The target is a fungal phosphoglycerate mutase family protein.

Target sequence: MGWFDDSSDQAQAYEEVTQRPHEAKWSHELIGGAAAYEAAKAYEDHVAQNGHPDEHAQAKEILAGAIGFFVDREVETKGLDFIDREKAKRHAQQQAEEQLNNQYGDRW

Starting nanobody, numbered sequentially along the chain: QVQLVESGGGLVQAGGSLRLSCAASGFTESIIEMHWYRQAPGKEREWVAAIYVGSGSTHYADSVKGRFTISRDNAKNTVYLQMNSLKPEDTAVYYCNVDTGRGRIIVDDYWGQGTQVTVSA

This is the structural model for those sequences.
Amino acid sequence: MGWFDDSSDQAQAYEEVTQRPHEAKWSHELIGGAAAYEAAKAYEDHVAQNGHPDEHAQAKEILAGAIGFFVDREVETKGLDFIDREKAKRHAQQQAEEQLNNQYGDRW
Amino acid sequence: QVQLVESGGGLVQAGGSLRLSCAASGFTESIIEMHWYRQAPGKEREWVAAIYVGSGSTHYADSVKGRFTISRDNAKNTVYLQMNSLKPEDTAVYYCNVDTGRGRIIVDDYWGQGTQVTVSA
């Protein structure tokens, strides 16, 4: 369950990137969707261990950190030098922040 | 020859609207993503909006959400930026950026020359 439905583009992107990388249609959109999915899980893990961030900016930074780590790791480990990391990270951040606000927007 | 030609810029009062166009021609590979960027004097170029050809998904910078709409005309290989409720802070040169790919892999990107948008108080 979580922030993204199992049928969402982001859940499907994550599965494709992690489980079927040889079949992946590599683009900023694919990597960004997968990174957003991972960032949602990282955020909930953070909340479980440390509680909800007091500031909206801190929540955004947690997402940004998780997104950056995922994108950089996947680009390096999969040899995806043709991917513009900034475009992929931006795409991921926009999606993750939309869901952050849907899940927790009333806290700030 | 690959060409990106922006148009639709101009001078407008705050609260007004403009529609930017970016006509893409001469591409032999598939266009897979189209973006708008802008650069104000003395500032770094910033991303404004994106549209993805395959999914049709659109995304926007926080500073323009709810005011700007990116769209495209597949038949004409043209991307548009409808800018409403313009603010002086939107004053900048607006650039079209197009990513191309073969199949599903991004191969190259291209930039237009820019079109000036000036929003007066």

No affinity experiment stands behind what follows; structures and binding outcomes alike are predictions.

The first candidate makes two replacements in the binder, S57R and R104I. Ser57, in CDR2, grazes target Glu29, while Arg104, in CDR3, brushes the target loop of Lys25, Trp26 and Ser27. In the prediction, the pair seems to hurt binding. No reliable binding arrangement emerges to show why, and the starting design remains the current lead.

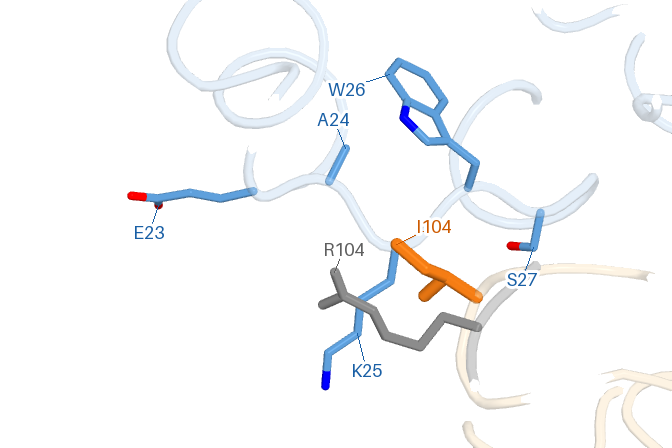
R104I with target residues Glu23 through Ser27, showing the old side chain in gray, the new in orange and the target in blue. Here and below, any dashes link polar atoms that lie close in one sampled model; some don't hold up in repeat predictions, and the text doesn't count them.

Next come Y52F, S55G and I106V. Binder Tyr52 rests against target Glu29 and His91, Ser55 hydrogen-bonds to that glutamate, and Ile106 lies against target Ser27 and His28. For this binder, the combination is predicted to hinder binding. Its placement is uncertain. Removing two hydroxyls and a methyl group may cost interactions, but the effects cannot be separated.

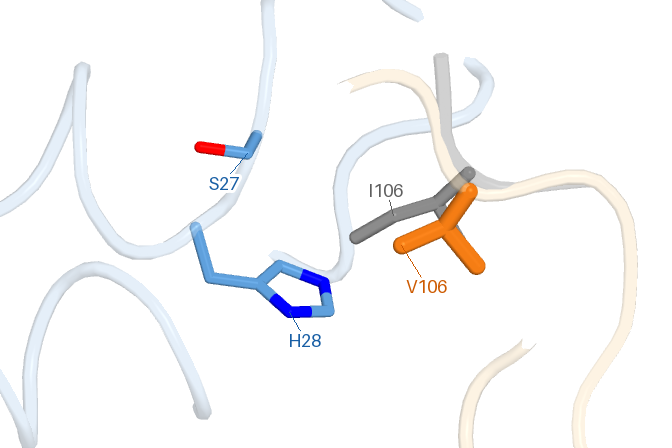
I106V with target Ser27 and His28.

H35D and S55L alter the binder's CDR1 histidine, which leans on target Lys87, and the serine bonded to target Glu29. Modelled engagement is reduced relative to the current lead, with no dependable structure. Aspartate might be expected to suit a nearby lysine, but any such attraction is insufficient in this pairing.

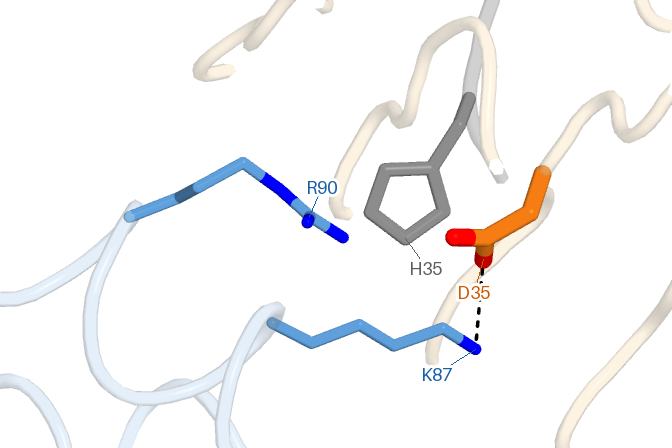
H35D with target Lys87 and Arg90.

Consider Y52H with I105R. Binder Tyr52 contacts target Glu29 and His91, whereas Ile105 has no steady partner. As far as predicted binding goes, the pair is detrimental. The new contacts are unresolved, though the smaller histidine ring may fill the tyrosine's place poorly.

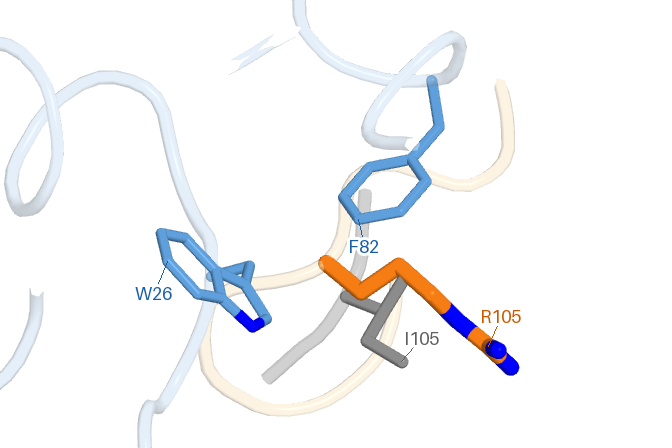
I105R with target Trp26 and Phe82.

In E33A with R104G, the binder's original glutamate both touches and hydrogen-bonds to target His28, while the arginine skims the target's Lys25 loop. Should these replacements be made, recognition is expected to deteriorate. The candidate cannot be placed with confidence. Alanine has no side-chain acceptor to offer the histidine, which is one plausible cause.

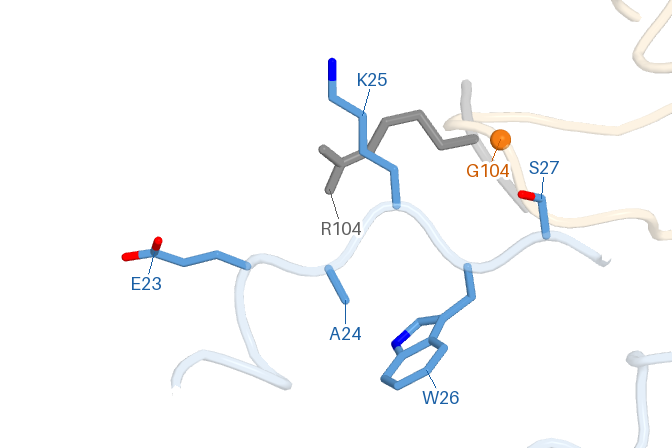
R104G with target residues Glu23 through Ser27.

Still working from the starting design, take G54S, T100V and R104E. Binder Gly54 and Thr100 make no lasting target contact, and Arg104 only brushes the loop. The computed verdict is that the set stabilizes binding, and it becomes the current lead.

Binder Glu104 now lies against target Lys25. Binder Asp99 adds close packing to its salt bridge with target Lys87, while binder His59 loses a hydrogen bond to target His91. Removing a positive charge near Lys25 may help, although Ser54 and Val100, still without steady contacts, could act indirectly.

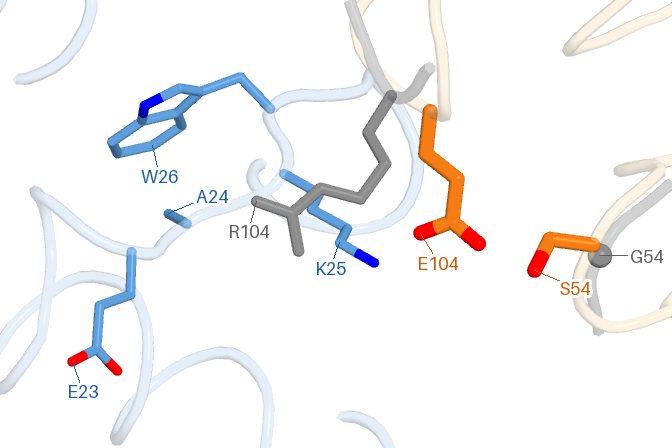
R104E and G54S with target residues Glu23 through Trp26.

E33S and I106L both change neighbors of target His28. Binder Glu33 now bonds to its backbone and side chain, and binder Ile106 touches it along with target Ser27. The pair seems to hurt predicted binding severely. No trustworthy arrangement results; serine may be too short to reach, and leucine's different branching may fit poorly.

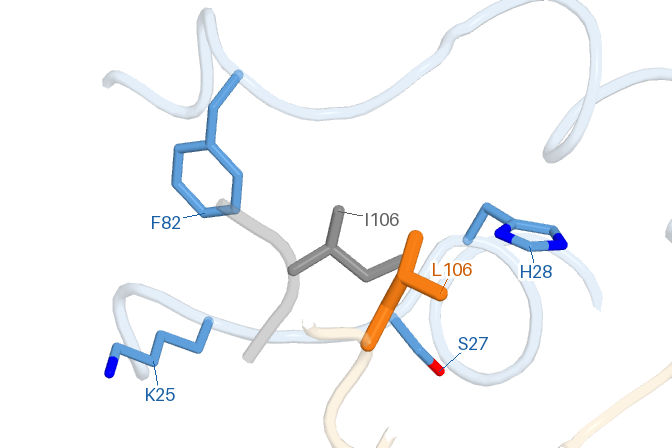
I106L with target Lys25, Ser27, His28 and Phe82.

The next candidate carries S55D, D99E and D109P. Binder Ser55 bonds to target Glu29, Asp99 forms the salt bridge with target Lys87, and Asp109 just reaches that lysine. Together the replacements are predicted to hinder binding greatly. The geometry is unclear, but possible causes include an acid facing an acid, a lengthened salt-bridge partner and a proline constraining CDR3.

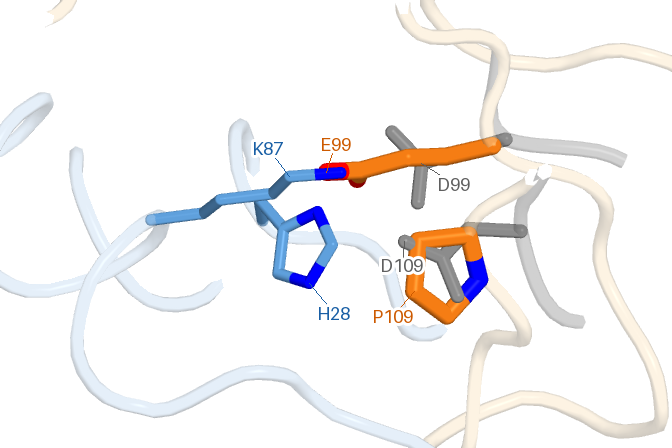
D99E and D109P with target His28 and Lys87.

S55G and E104G put glycine in place of the binder serine bonded to target Glu29 and the binder glutamate resting on target Lys25. Computed engagement improves, and this candidate becomes the current lead.

Gly55 has no steady contact, and Gly104 only skims the target loop. Binder His59 gains contact with target Gln94, while binder Glu33 loses its bond to the target His28 backbone. These contacts do not readily explain the gain; perhaps glycine lets the loops settle more comfortably. Both glycines appeared in earlier losing candidates, which casts suspicion on their companions there, although the background differed.

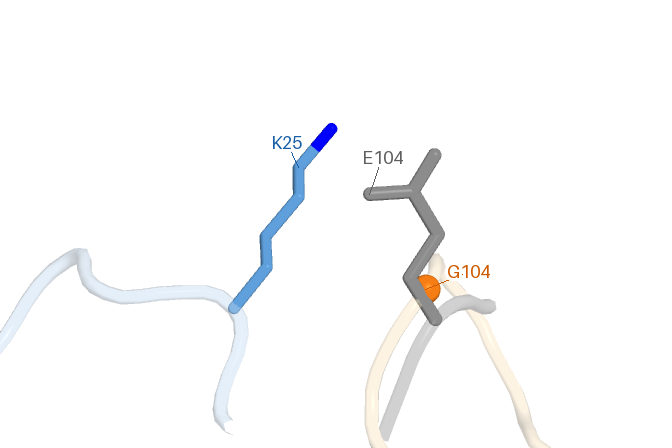
E104G with target Lys25.

Now take Y52R, I106L and D108P. Binder Tyr52 sits against target Glu29 and His91. Binder Ile106 touches target Ser27, His28 and Phe82 and shares a backbone hydrogen bond with target Trp26, while binder Asp108 has no regular partner. For modelled binding, the set is highly detrimental. With no clear docking position, the lost aromatic ring and a distorted CDR3 are both possible explanations.

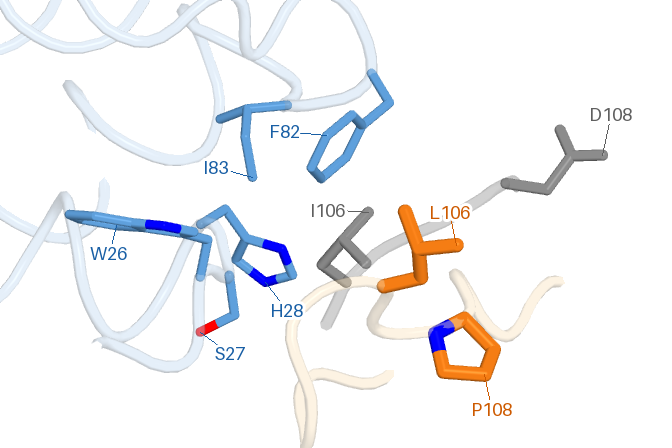
I106L and D108P with target Trp26, Ser27, His28, Phe82 and Ile83.

H35Y and H59T replace two binder histidines, the first against target Lys87 and the second against target His91 and Gln94. With both made, recognition is expected to improve greatly, and they pass into the current lead.

Tyr35 keeps the Lys87 contact, and Thr59 touches only Gln94. Binder Glu33 gains hydrogen bonds to the backbones of target His28 and Glu29, and the binder's Gly55 backbone bonds to Glu29. Binder Asp99 loses its packing but keeps its salt bridge. Tyrosine's larger ring may better support the lysine's hydrocarbon stem, while the compact threonine may let the binder seat more closely.

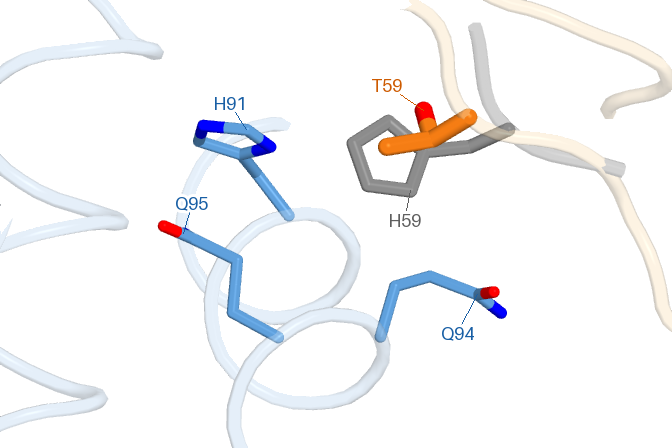
H59T with target His91, Gln94 and Gln95.

G55N, I105F and I106Y enlarge three binder residues. Gly55 bonds through its backbone to target Glu29, Ile105 now rests on target Lys25, and Ile106 lies along target Trp26 to His28. The prediction is strongly destabilizing for binding. No convincing complex forms in the model, perhaps because these closely apposed segments lack room for the extra bulk.

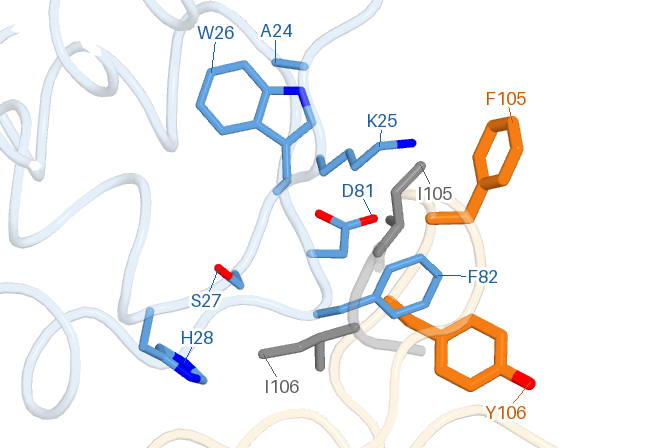
I105F and I106Y with target Ala24 through His28, Asp81 and Phe82.

Y35H and S54G restore two starting residues. Binder Tyr35 lies against target Lys87, and Ser54 grazes target Glu29. In the model, the pair seems to hurt binding badly. Yet His35 still touches the lysine, and Gly54 gains a backbone hydrogen bond to the glutamate, so the contacts alone do not explain the loss. Alongside the earlier gain with H35Y, this suggests that the tyrosine matters, though neither candidate isolates it.

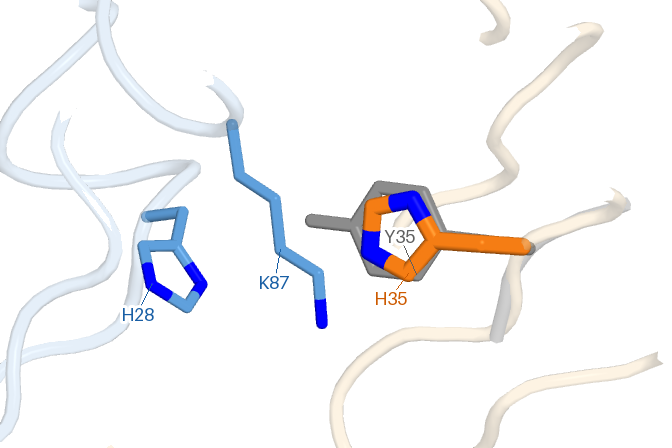
Y35H with target His28 and Lys87.

Another candidate combines S57D, G103E and G104A. Binder Ser57 lightly touches target Glu29, Gly103 makes a backbone hydrogen bond to target Lys25, and Gly104 skims the same loop. These replacements are predicted to hinder binding sharply. Asp57 puts a negative charge near Glu29, Glu103 has no steady contact, and Ala104 retains only glancing ones. Repulsion and the lost hydrogen bond probably both contribute.

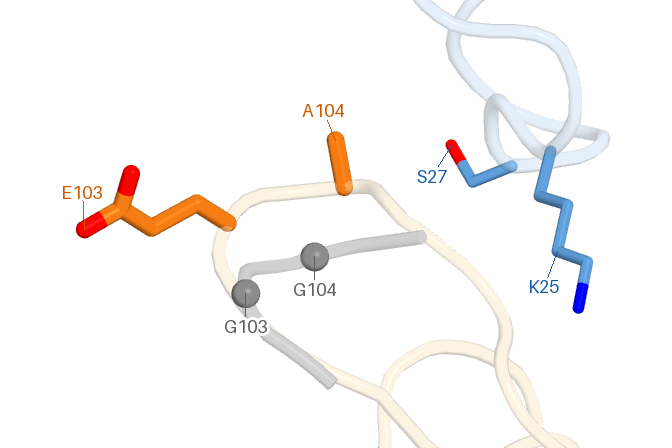
G104A and G103E with target Lys25 and Ser27.

Y35H now accompanies G104Y, changing the binder ring against target Lys87 and the binder glycine beside target Lys25 to Ser27. Predicted engagement falls far below that of the current lead. The binding position is uncertain, but the result fits a preference for Tyr35, crowding at position 104, or both.

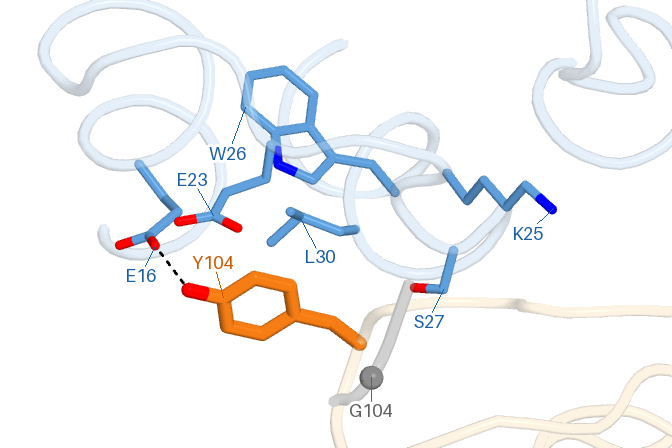
G104Y with target Glu16, Glu23, Lys25, Trp26, Ser27 and Leu30.

Turn to E33N and Y52F. Binder Glu33 hydrogen-bonds to target His28 and the backbone of target Glu29, while Tyr52 contacts target Glu29 and His91. Where computed binding is concerned, the pair is very detrimental. The nanobody is modelled in a different position, with Asn33 bonding to the target Gly65 backbone and touching target Phe69, and Phe52 against target Ala42, Gly65, Ala66 and Phe69. The move suggests that the carboxylate, the hydroxyl or both help specify the original site.

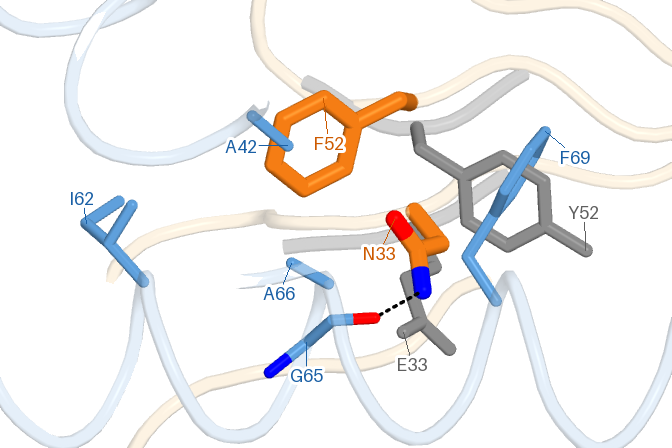
Y52F and E33N with target Ala42, Ile62, Gly65, Ala66 and Phe69.

Y35P, Y52F and G55S change the binder tyrosine on target Lys87, the one on target Glu29 and His91, and the glycine bonded to Glu29. Should all three be made, recognition is expected to deteriorate steeply. The contacts cannot be assigned reliably. Proline removes both an aromatic ring and a backbone hydrogen-bond donor, making it a reasonable suspect, though not the only one.

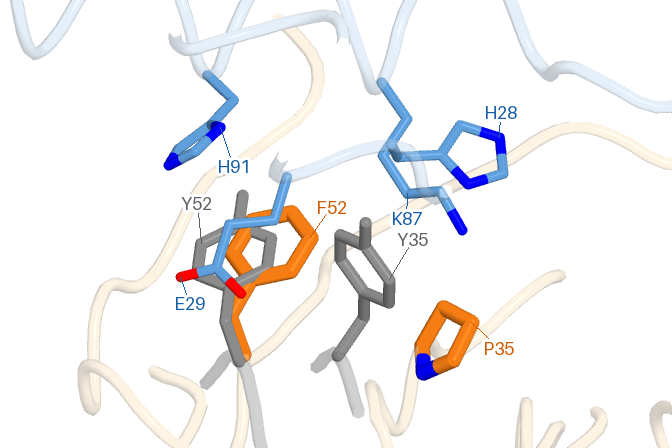
Y52F and Y35P with target His28, Glu29, Lys87 and His91.

With Y52K, G104A and I105V, the affected binder residues are the tyrosine against target Glu29 and His91, the glycine skimming the target loop, and the isoleucine on target Lys25. The computed verdict is strongly destabilizing for binding, and the placement is unresolved. Lysine could in principle pair with Glu29, but it may be a poor substitute for a broad ring.

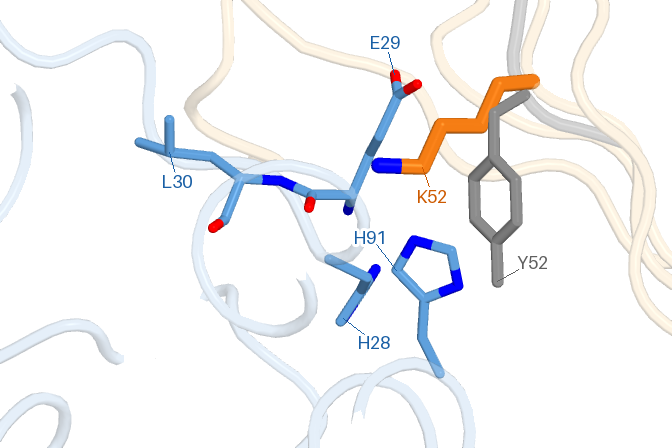
Y52K with target His28, Glu29, Leu30 and His91.

The best design overall is the one established by H35Y and H59T, which also carries G54S, S55G, T100V and R104G relative to the start. It is predicted to bind far better than the starting nanobody, and its interface is modelled with confidence.

Final sequence: QVQLVESGGGLVQAGGSLRLSCAASGFTESIIEMYWYRQAPGKEREWVAAIYVSGGSTTYADSVKGRFTISRDNAKNTVYLQMNSLKPEDTAVYYCNVDVGRGGIIVDDYWGQGTQVTVSA

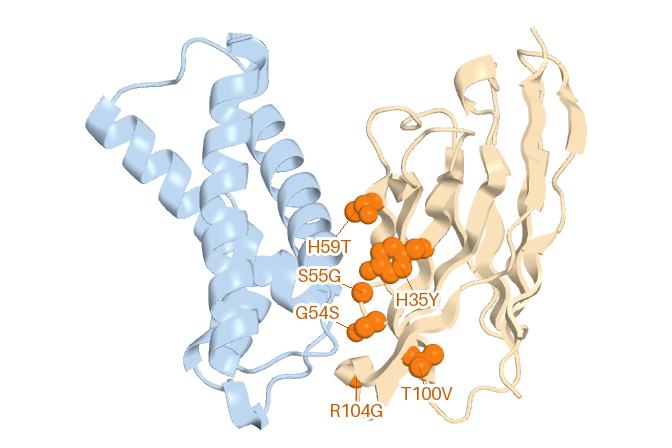
The whole final complex, with the target in pale blue, the binder in pale orange and side chains that differ from the start as orange spheres.

For this target, the predictions favor a binder with glutamate at 33 to hydrogen-bond to target His28 and the adjoining backbone, and tyrosine at 52 against target Glu29 and His91. Target Lys87 is best served by binder Tyr35 for packing, Asn97 for a hydrogen bond and Asp99 for a salt bridge. Along the same helix, binder Trp47 covers target Arg90 and Gln94, with binder Thr59 and Lys65 also meeting that glutamine.

Around target Lys25 to Glu29, the predictions favor binder glycines at 55, 103 and 104 and isoleucines at 105 and 106, combining backbone hydrogen bonds with moderately sized nonpolar side chains. They argue against added acids near target Glu29, aromatic bulk at binder positions 104 to 106, new prolines, and even conservative replacements of binder Glu33, Tyr52 or Ile106. Because every candidate changes several residues, each single-position preference remains an inference.